# An antibody Fv against an HPt domain-containing protein from Paracoccaceae

Target sequence: MGNPREAPVIDRERLQELRHEIGEEDFAEVVTMFLDEMRASLQDLRNTPAMAGQDALHGLRGSALNLGFTDFADACTKAEHRAAAGQPVDVVYLDWLFSESVSSVRTDLPATVA

Starting Fv: VH: EVQLQESGPSLVKPSQTLSLTCSVTGDSVTNDLWSWIRKFPGNKLEYMGYISPEGFIYYHPSLKSRISITRDTSKNQHYLQLSSVTTEDTATYYCANLNFDYWGEGTLVTVSA VL: DIVLTQSPATLSVTPGDSVSLSCRASQSVDDKLHWYQQKSHESPRLLIKYASTRESGIPSRFSGSGSGTDFTLSINSVETEDFGMYFCQQLEQSPLTFGGGTKLEIK

This is the structural model for those sequences.
């Protein structure tokens, strides 16, 4: 019996790598840009659940990987596969998992990042 | 169509462990977040916890020392165990999948000596 | 924990009346707020997701509005099948929490 995981998997090394690459002064702005892009893509998915989700899901996966949101990126990959097979995409779950991923790294992010 | 059904004993004695099973059937089920919710006498709803498709869990802080949520994906079942129950744990227990508005019918569990 | 406060606790109306039910969050939940209806001896039924998006199959007399901390469920011209309990639920952060409910009953 293994111990249960209490949070989504985050690649914290990747997040710190991003911080070092961008520099402390720009880190908050760049993270905000990724999060806003992901929020916009999730909003788009709410409006196109049955037909044309693959591009949005692909973009979400890319942004997630830049922030180290590993579980979220994996969920986007599975959703992209489902959309390609004509199956419904669970946007409520993706939106919730996004919120949980942000929450799990809140202390790693500057306070100005929403 | 997706259907959820709770099963388990309807009467549990104080200090024992309450064990419930949620069985999921249907062709359109995605393996999403699986939740346990309970409704107390007086119509108060409490979100007890969940297990995600990735296998991570959340437990309500007031229950964390007593609750276990697990699953068997090969059987399309997930399980609730709540240890050291008292009469305050008497409630109707539901399992639910949040993304498609699927709720089980609920099962009343009474904790009484 | 994010506390959701629903008011009024009970709302007595005559069929045909229009009503508004309030849900207030202790901190912002953006638009991650859902509304459920639960009639006696039934499981909850999703009415509105993301504060304002009506779930498929829900009559147009139901509508939701709000964002942040203040949310409203409106029922235009209440019908007899609408009586029962109404709950709000937030999905902004764990633990997922429900409001205490508003009972809509016949006057």
């Amino acid at each position: 019996m293994g111990n249960p995981r209490e949070a989504p998997v985050i690649d914290r090394e990747r997040l710190q790598e991003l911080r070092h690459e961008i520099g402390e002064e720009d880190f908050a702005e760049v993270v905000t840009m990724f999060l806003d892009e992901m929020r916009a893509s999730l909003q788009d998915l709410r409006n196109t659940p049955a037909m044309a989700g693959q591009d949005a899901l692909h973009g979400l996966r890319g942004s997630a990987l830049n922030l180290g949101f590993t579980d979220f990126a994996d969920a986007c990959t599975k959703a992209e596969h489902r959309a390609a097979a004509g199956q419904p995409v669970d946007v409520v779950y993706l939106d919730w998992l996004f919120s949980e991923s942000v929450s799990s790294v809140r202390t790693d992010l500057p306070a100005t990042v929403a | 169509e997706v259907q959820l059904q709770e099963s388990g004993p309807s009467l549990v004695k104080p200090s024992q462990t309450l064990s419930l099973t949620c069985s999921v059937t249907g062709d359109s089920v995605t393996n999403d977040l699986w939740s346990w919710i309970r409704k107390f006498p007086g119509n108060k709803l409490e979100y007890m916890g969940y297990i995600s498709p990735e296998g991570f869990i959340y437990y309500h802080p007031s229950l964390k020392s007593r609750i276990s949520i697990t699953r068997d994906t090969s059987k399309n079942q997930h399980y609730l165990q709540l240890s050291s129950v008292t009469t305050e744990d008497t409630a109707t227990y539901y399992c639910a999948n949040l993304n498609f508005d699927y709720w089980g019918e609920g099962t009343l569990v009474t904790v009484s000596a | 924990d994010i506390v959701l406060t629903q008011s009024p606790a009970t709302l007595s109306v005559t069929p045909g009346d229009s009503v508004s039910l309030s849900c207030r969050a202790s901190q912002s939940v953006d638009d991650k707020l859902h509304w459920y209806q639960q009639k006696s001896h039934e499981s909850p039924r999703l009415l509105i997701k993301y504060a304002s998006t009506r779930e498929s199959g829900i009559p147009s007399r139901f509508s939701g509005s709000g964002s942040g901390t203040d949310f409203t469920l409106s029922i235009n011209s209440v019908e007899t099948e609408d009586f029962g309990m109404y709950f709000c639920q937030q999905l902004e952060q764990s633990p997922l929490t429900f409001g205490g409910g508003t009972k809509l009953e016949i006057k």

Binder residues are marked HC (heavy chain) or LC (light chain) and numbered sequentially along each chain. Unmarked residues belong to the target. All structures and effects were computed, and none was measured by experiment.

The site centered on a helix presenting Val92, Tyr93 and Trp96, preceded by a loop bearing Asp90. Arg46, Arg82 and the N-terminal segment around Arg5 lay at its edges. Each round modified the incumbent, the best design so far, and was compared with it.

## The central helix and the Asp90 loop

Round 1 changed HC Leu33 to Trp and HC Gly55 to Trp. The leucine had packed against Tyr93 and Trp96, while the glycine grazed Arg5. The pair was computed to be strongly unfavorable, with no reliable binding mode. Either indole ring may have been too bulky.

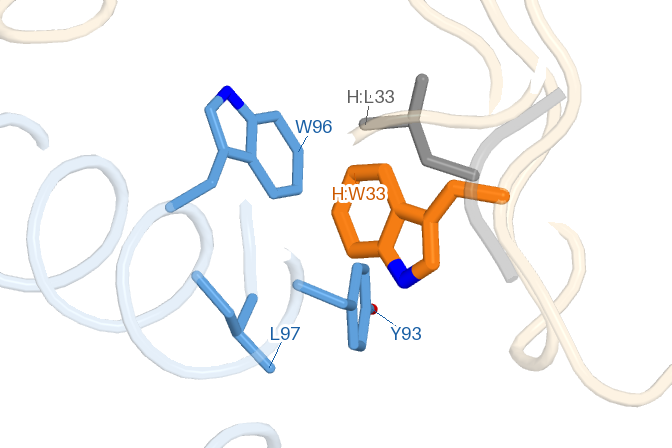
HC Leu33 to Trp overlaid on the earlier pose near Tyr93 and Trp96, with the old side chain gray, the new one orange and target residues blue. The close-ups each come from a single predicted structure, whose polar contacts are dashed; only those that persist from model to model count as bonds in the text.

Round 2 changed HC Leu98, which had no stable contact, to Ile, and HC Phe100, which brushed Asp90, to Leu. This was computed to be favorable, and both were carried forward. HC Leu100 packed against Asp90, while HC Ile98 still made no stable contact. HC Asp27 and HC Asp32 gained salt bridges to Arg82, and HC Ser52 a hydrogen bond to Tyr93, although contacts with Trp96 and Glu100 were lost. The smaller leucine may have let the heavy chain settle closer.

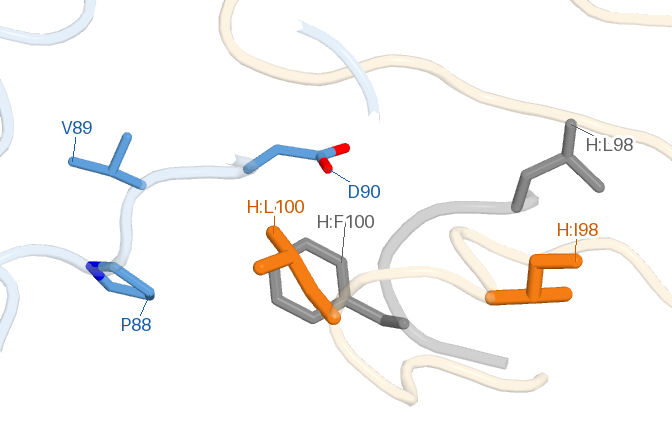
HC Phe100 to Leu and HC Leu98 to Ile near Pro88, Val89 and Asp90.

Round 3 combined HC Asn31 to Ser, at the fringe of Arg82, with LC Leu91 to Gly, where the leucine lay against Val92. The computed effect was strongly unfavorable, and no dependable pose emerged. Removing the leucine plausibly left a hydrophobic gap.

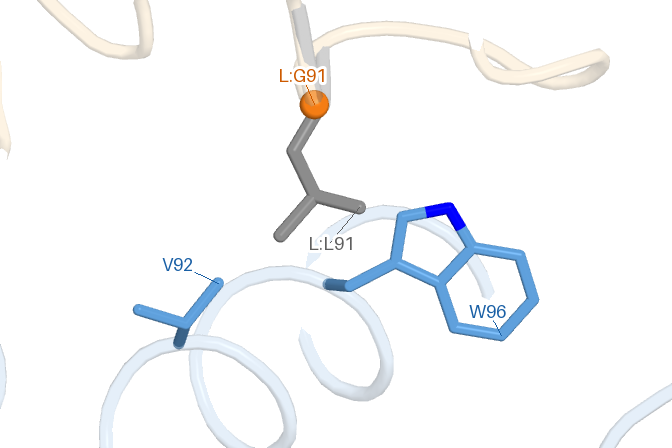
LC Leu91 to Gly overlaid on the earlier pose near Val92 and Trp96.

## The rim at Arg46, Arg82 and Arg5

Round 4 changed HC Tyr102, which grazed Pro88, to Ser, and LC Asp31, salt-bridged to Arg46, to Glu. The result was computed to be unfavorable. The serine made no stable contact, the glutamate only brushed Gln43, and both Arg82 salt bridges disappeared. Charge alone seemed insufficient to preserve the Arg46 pairing.

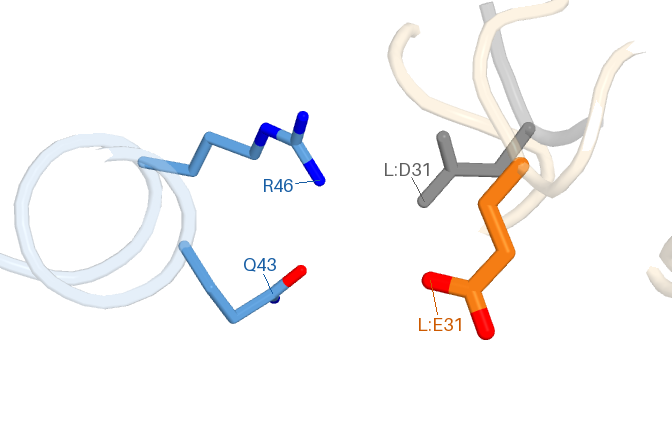
LC Asp31 to Glu near Gln43 and Arg46.

In round 5, HC Asp27 to Gly was paired with HC Gly55 to Arg. The aspartate had bridged to Arg82, and the glycine lay lightly against Pro4 and Arg5. This variant was computed to be unfavorable. The arginine merely skimmed Met1 and Arg5, probably too little to offset the lost salt bridge and a lost hydrogen bond from HC Asn97 to Asp90.

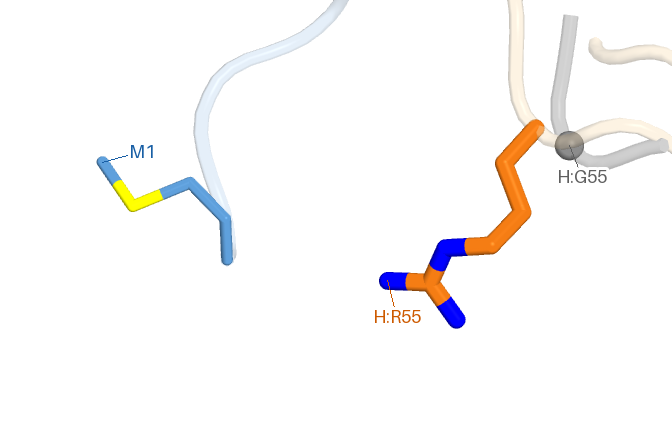
HC Gly55 to Arg near Met1.

Round 6 introduced HC Asp32 to Arg, HC Leu33 to Phe and HC Gly55 to Leu. The aspartate had paired with Arg82 while lying near the like-charged Asp90, the leucine touched Tyr93, and the glycine bordered Arg5. The set was computed to be strongly unfavorable and yielded no credible pose. Repulsion from Arg82 and crowding were both possible causes.

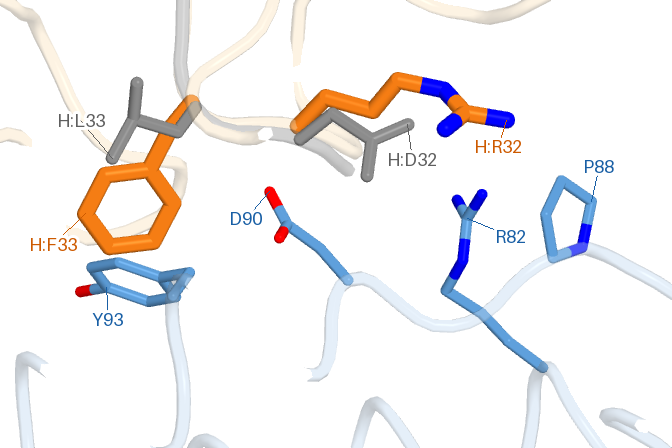
HC Leu33 to Phe and HC Asp32 to Arg overlaid on the earlier pose near Arg82, Asp90 and Tyr93.

Round 7 changed HC Asp32, the Arg82 partner, to Trp, HC Ile57 to Glu and LC His34 to Asp. The isoleucine had packed on Pro4 and shared a backbone hydrogen bond with Arg5, while the histidine grazed Val92. The computed outcome was strongly unfavorable, again without a reliable pose. Carboxylates beside nonpolar residues may have been costly to desolvate.

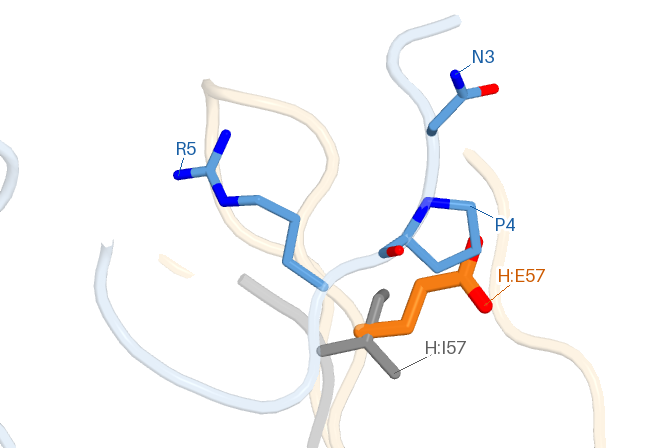
HC Ile57 to Glu overlaid on the earlier pose near Asn3, Pro4 and Arg5.

## Around Val92, Tyr93 and Trp96

Round 8 tested HC Gly55 to Ala, beside Pro4 and Arg5, with LC Leu91 to Asn, against Val92. These were computed to be strongly unfavorable, and the pose became uncertain. As in round 3, LC position 91 had lost its hydrophobic side chain, a possible common cause.

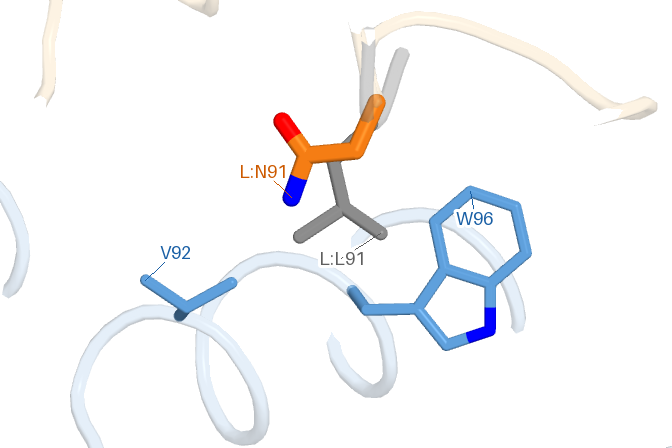
LC Leu91 to Asn near Val92 and Trp96.

Round 9 changed HC Ser52 to Asn, HC Leu100 to Ile and HC Tyr102 to Phe. The original residues had hydrogen-bonded to Tyr93, packed against Asp90 and brushed Pro88, respectively. Although conservative, the set was computed to be strongly unfavorable. No trustworthy pose remained to explain why.

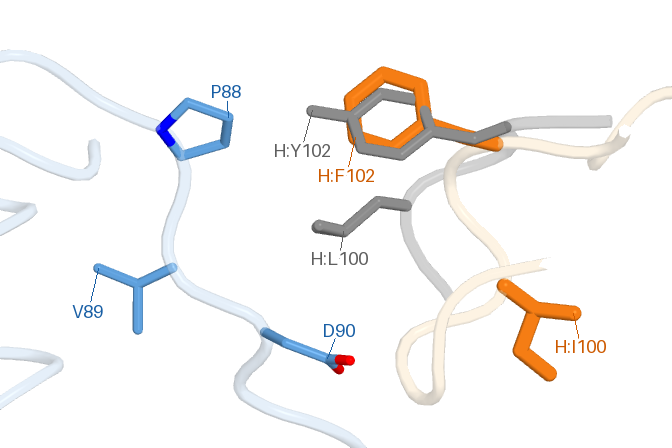
HC Leu100 to Ile and HC Tyr102 to Phe overlaid on the earlier pose near Pro88 and Asp90.

Round 10 comprised HC Glu54 to Lys, HC Gly55 to Tyr and LC Tyr50 to Gly. The glutamate had bonded to Arg5, Lys78 and Tyr93, and the glycine bordered Pro4 and Arg5. The tyrosine had covered Arg46 and Val92 and hydrogen-bonded to Asp95. The computed effect was strongly unfavorable, with no reliable pose. Reversing the charge beside Lys78 and deleting the ring probably weakened separate anchors.

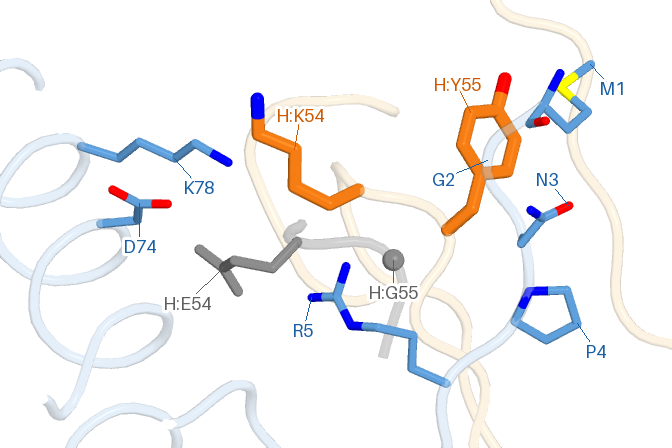
HC Glu54 to Lys and HC Gly55 to Tyr overlaid on the earlier pose near Arg5, Asp74 and Lys78.

Round 11 changed HC Asp32, between Arg82 and Asp90, to His, and LC Ser94, which barely reached Trp96, to His. The pair was computed to be favorable and entered the incumbent. HC His32 hydrogen-bonded to Arg82 and LC His94 packed against Trp96, while LC Leu91 lost its Val92 packing. Relief of repulsion from Asp90 and added ring contact may both have contributed.

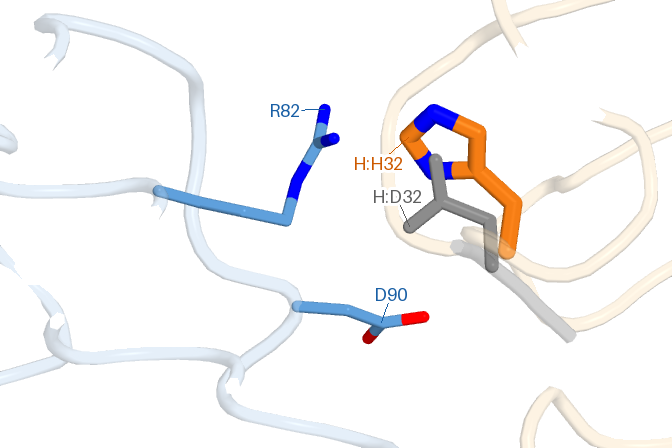
HC Asp32 to His near Arg82 and Asp90.

Round 12 made the substitutions HC Tyr50 to Leu, HC Ser52 to Arg and HC Ile57 to Phe, at positions touching Trp96, Tyr93 and, marginally, Arg5. Together they were computed to be strongly unfavorable. The leucine still met Trp96, the arginine bridged to Asp71, and the phenylalanine packed on Pro4. However, hydrogen bonds from HC Ser52 to Tyr93, HC His32 to Arg82 and HC Asn97 to Asp90 vanished, suggesting that the larger residues disturbed the fit.

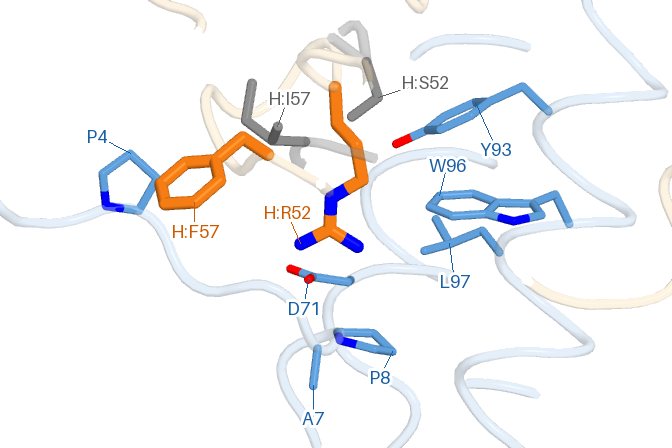
HC Ser52 to Arg and HC Ile57 to Phe near Pro4, Asp71 and Tyr93.

## The Asp90 loop and the Arg46 edge

Round 13 shortened HC Leu100, packed on Pro88 and Asp90, to Ala, and LC Tyr50, packed on Arg46, to Gly. This was computed to be strongly unfavorable. Neither replacement held a contact, the binder shifted, and bonds to Lys78, Arg82 and Asp90 were lost. The original side chains may have braced the pose.

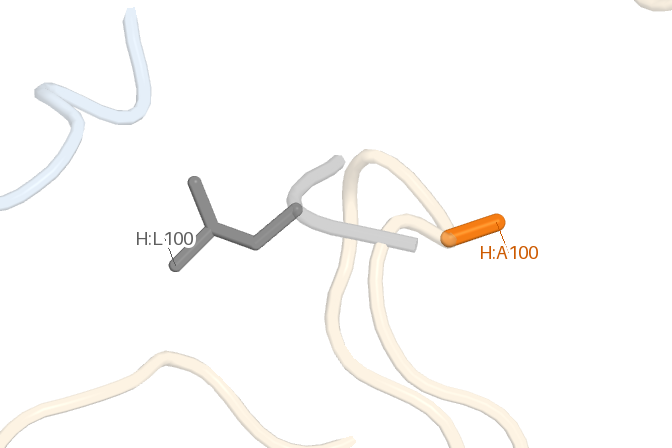
HC Leu100 to Ala, with the old binder overlaid on the new pose.

Round 14 changed HC Asn31 to Tyr, HC Asn97 to Thr and LC Tyr50 to His. Their predecessors had packed on Arg82, hydrogen-bonded to Asp90 and packed on Arg46, respectively. A strongly unfavorable effect was computed. The histidine contacted Arg46, Val92 and Asp95, but the new tyrosine only grazed Arg82 and the threonine lost Asp90. These heavy-chain losses, with others at Lys78 and Tyr93, were the likelier cause.

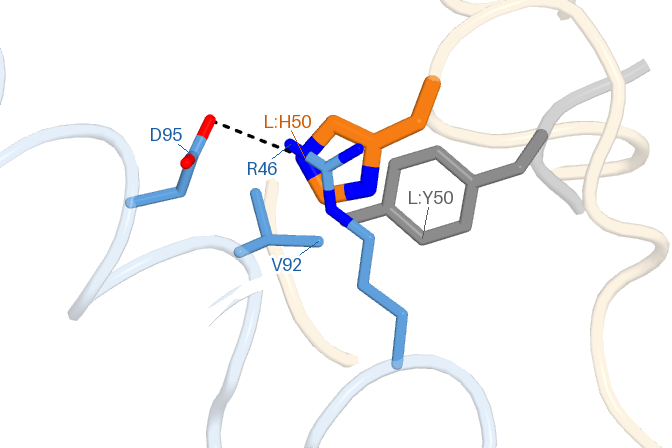
LC Tyr50 to His near Arg46, Val92 and Asp95.

Round 15 combined HC Asn99 to Arg, HC Leu100 to Gln and LC Asp31 to Asn. The asparagine had hydrogen-bonded to Asp90 and touched Val92, the leucine lay on Pro88 and Asp90, and the aspartate bridged to Arg46. The variant was computed to be strongly unfavorable and lacked a dependable pose. Arginine, although complementary in charge to Asp90, may have been too long.

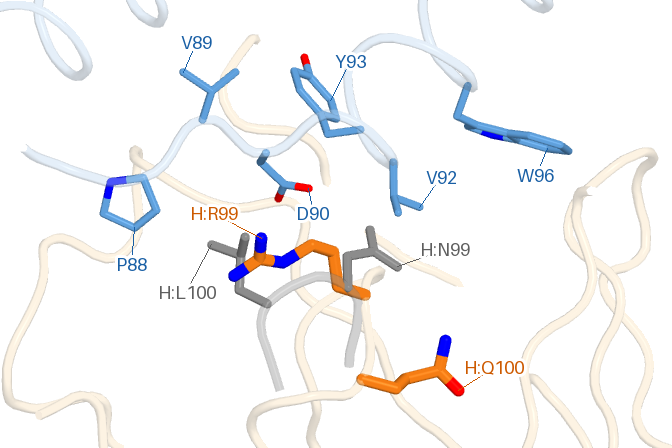
HC Asn99 to Arg and HC Leu100 to Gln near Pro88, Asp90 and Val92.

## The Tyr93 and Trp96 face and its neighbors

Round 16 changed HC Glu54 to Asp, HC Asn99 to Leu and LC His94 to Ser. The glutamate had engaged Arg5, Lys78 and Tyr93, the asparagine Asp90 and Val92, and the histidine Trp96. The computed result was strongly unfavorable. The aspartate kept Arg5 and Lys78 but lost Tyr93 and sat near the like-charged Asp71 and Asp74. The leucine retained only Val92, and the serine's new hydrogen bonds to Glu100 apparently did not compensate.

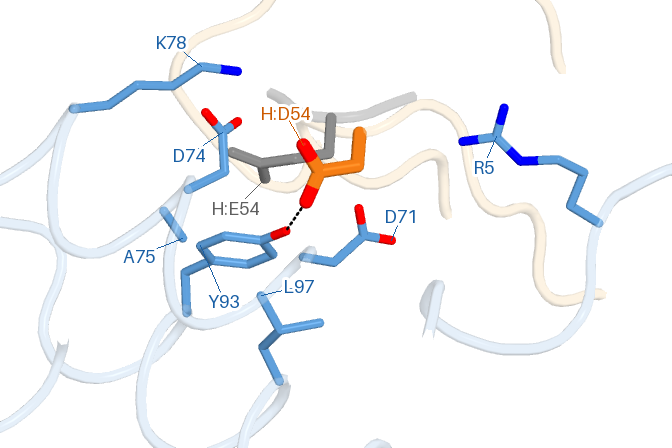
HC Glu54 to Asp near Asp71, Asp74, Lys78 and Tyr93.

Round 17 introduced HC Ile57 to Arg, HC Asn99 to Ser and LC Leu96 to Phe. The isoleucine had grazed Arg5, the asparagine contacted Asp90 and Val92, and the leucine packed on Trp96. The set was computed to be favorable and was retained. The serine kept the Asp90 hydrogen bond, the phenylalanine lay against Trp96, and the arginine packed on Pro4 with a backbone hydrogen bond to Arg5. HC Tyr50 gained a hydrogen bond to Trp96 and HC Lys64 a salt bridge to Glu6. These gains apparently outweighed lost bonds to Lys78, Arg82 and Tyr93, although no substitution could be credited alone.

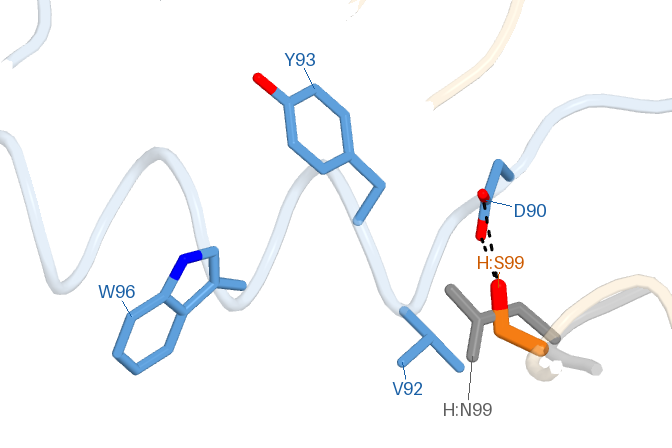
HC Asn99 to Ser near Asp90, Val92 and Tyr93.

Round 18 changed HC Thr30 to Lys, HC His32 to Ile and HC Tyr50 to Phe. The first two had brushed Lys78 and Arg82, respectively, and the tyrosine hydrogen-bonded to Trp96. This was computed to be unfavorable. The lysine made no stable contact, the isoleucine packed on Arg82, and the phenylalanine touched Trp96 without the hydrogen bond. That loss, and the loss of the HC Arg57 backbone bond to Arg5, probably outweighed restored bonds to Lys78 and Tyr93.

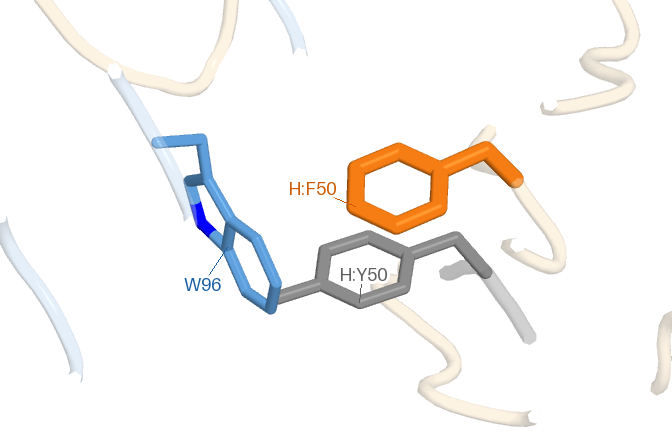
HC Tyr50 to Phe near Trp96.

## The resulting interface

The best design came from round 17 and was computed to be far more favorable than the start, with a confidently predicted interface. It carried HC His32, HC Arg57, HC Ile98, HC Ser99, HC Leu100, LC His94 and LC Phe96.

Final Fv: VH: EVQLQESGPSLVKPSQTLSLTCSVTGDSVTNHLWSWIRKFPGNKLEYMGYISPEGFRYYHPSLKSRISITRDTSKNQHYLQLSSVTTEDTATYYCANISLDYWGEGTLVTVSA VL: DIVLTQSPATLSVTPGDSVSLSCRASQSVDDKLHWYQQKSHESPRLLIKYASTRESGIPSRFSGSGSGTDFTLSINSVETEDFGMYFCQQLEQHPFTFGGGTKLEIK

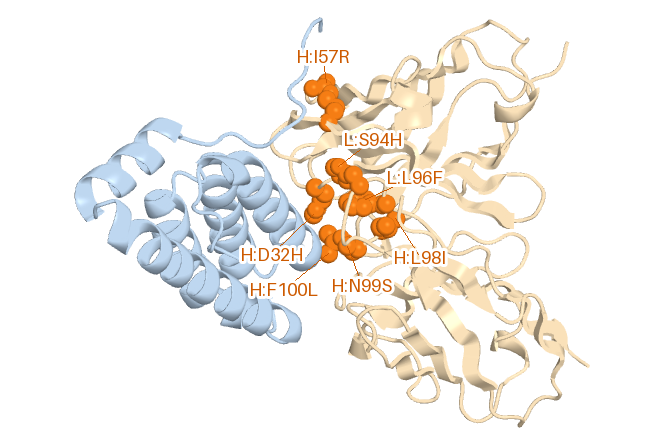
The final complex, with the target pale blue, the binder pale orange and side chains that differ from the start as orange spheres.

Because substitutions were always combined, preferences at single positions remained inferences. The predictions favored rings around Trp96 (HC Tyr50, LC His94 and LC Phe96), with HC Leu33, HC Ser52 and HC Glu54 against Tyr93. At Asp90 they favored compact hydrogen-bond donors, HC Asn97 and HC Ser99, beside the nonpolar HC Leu100. The edges were held by HC Asp27 at Arg82, LC Asp31 and LC Tyr50 at Arg46, and HC Phe56 and the HC Arg57 backbone along the N-terminal segment.

The predictions argued against enlarging HC Leu33, HC Ser52 or HC Gly55, shrinking LC Leu91, LC Tyr50 or HC Leu100, and altering the length or charge of HC Glu54 or LC Asp31. Overall, they favored close packing on the central helix with the hydrogen bonds to Asp90 preserved.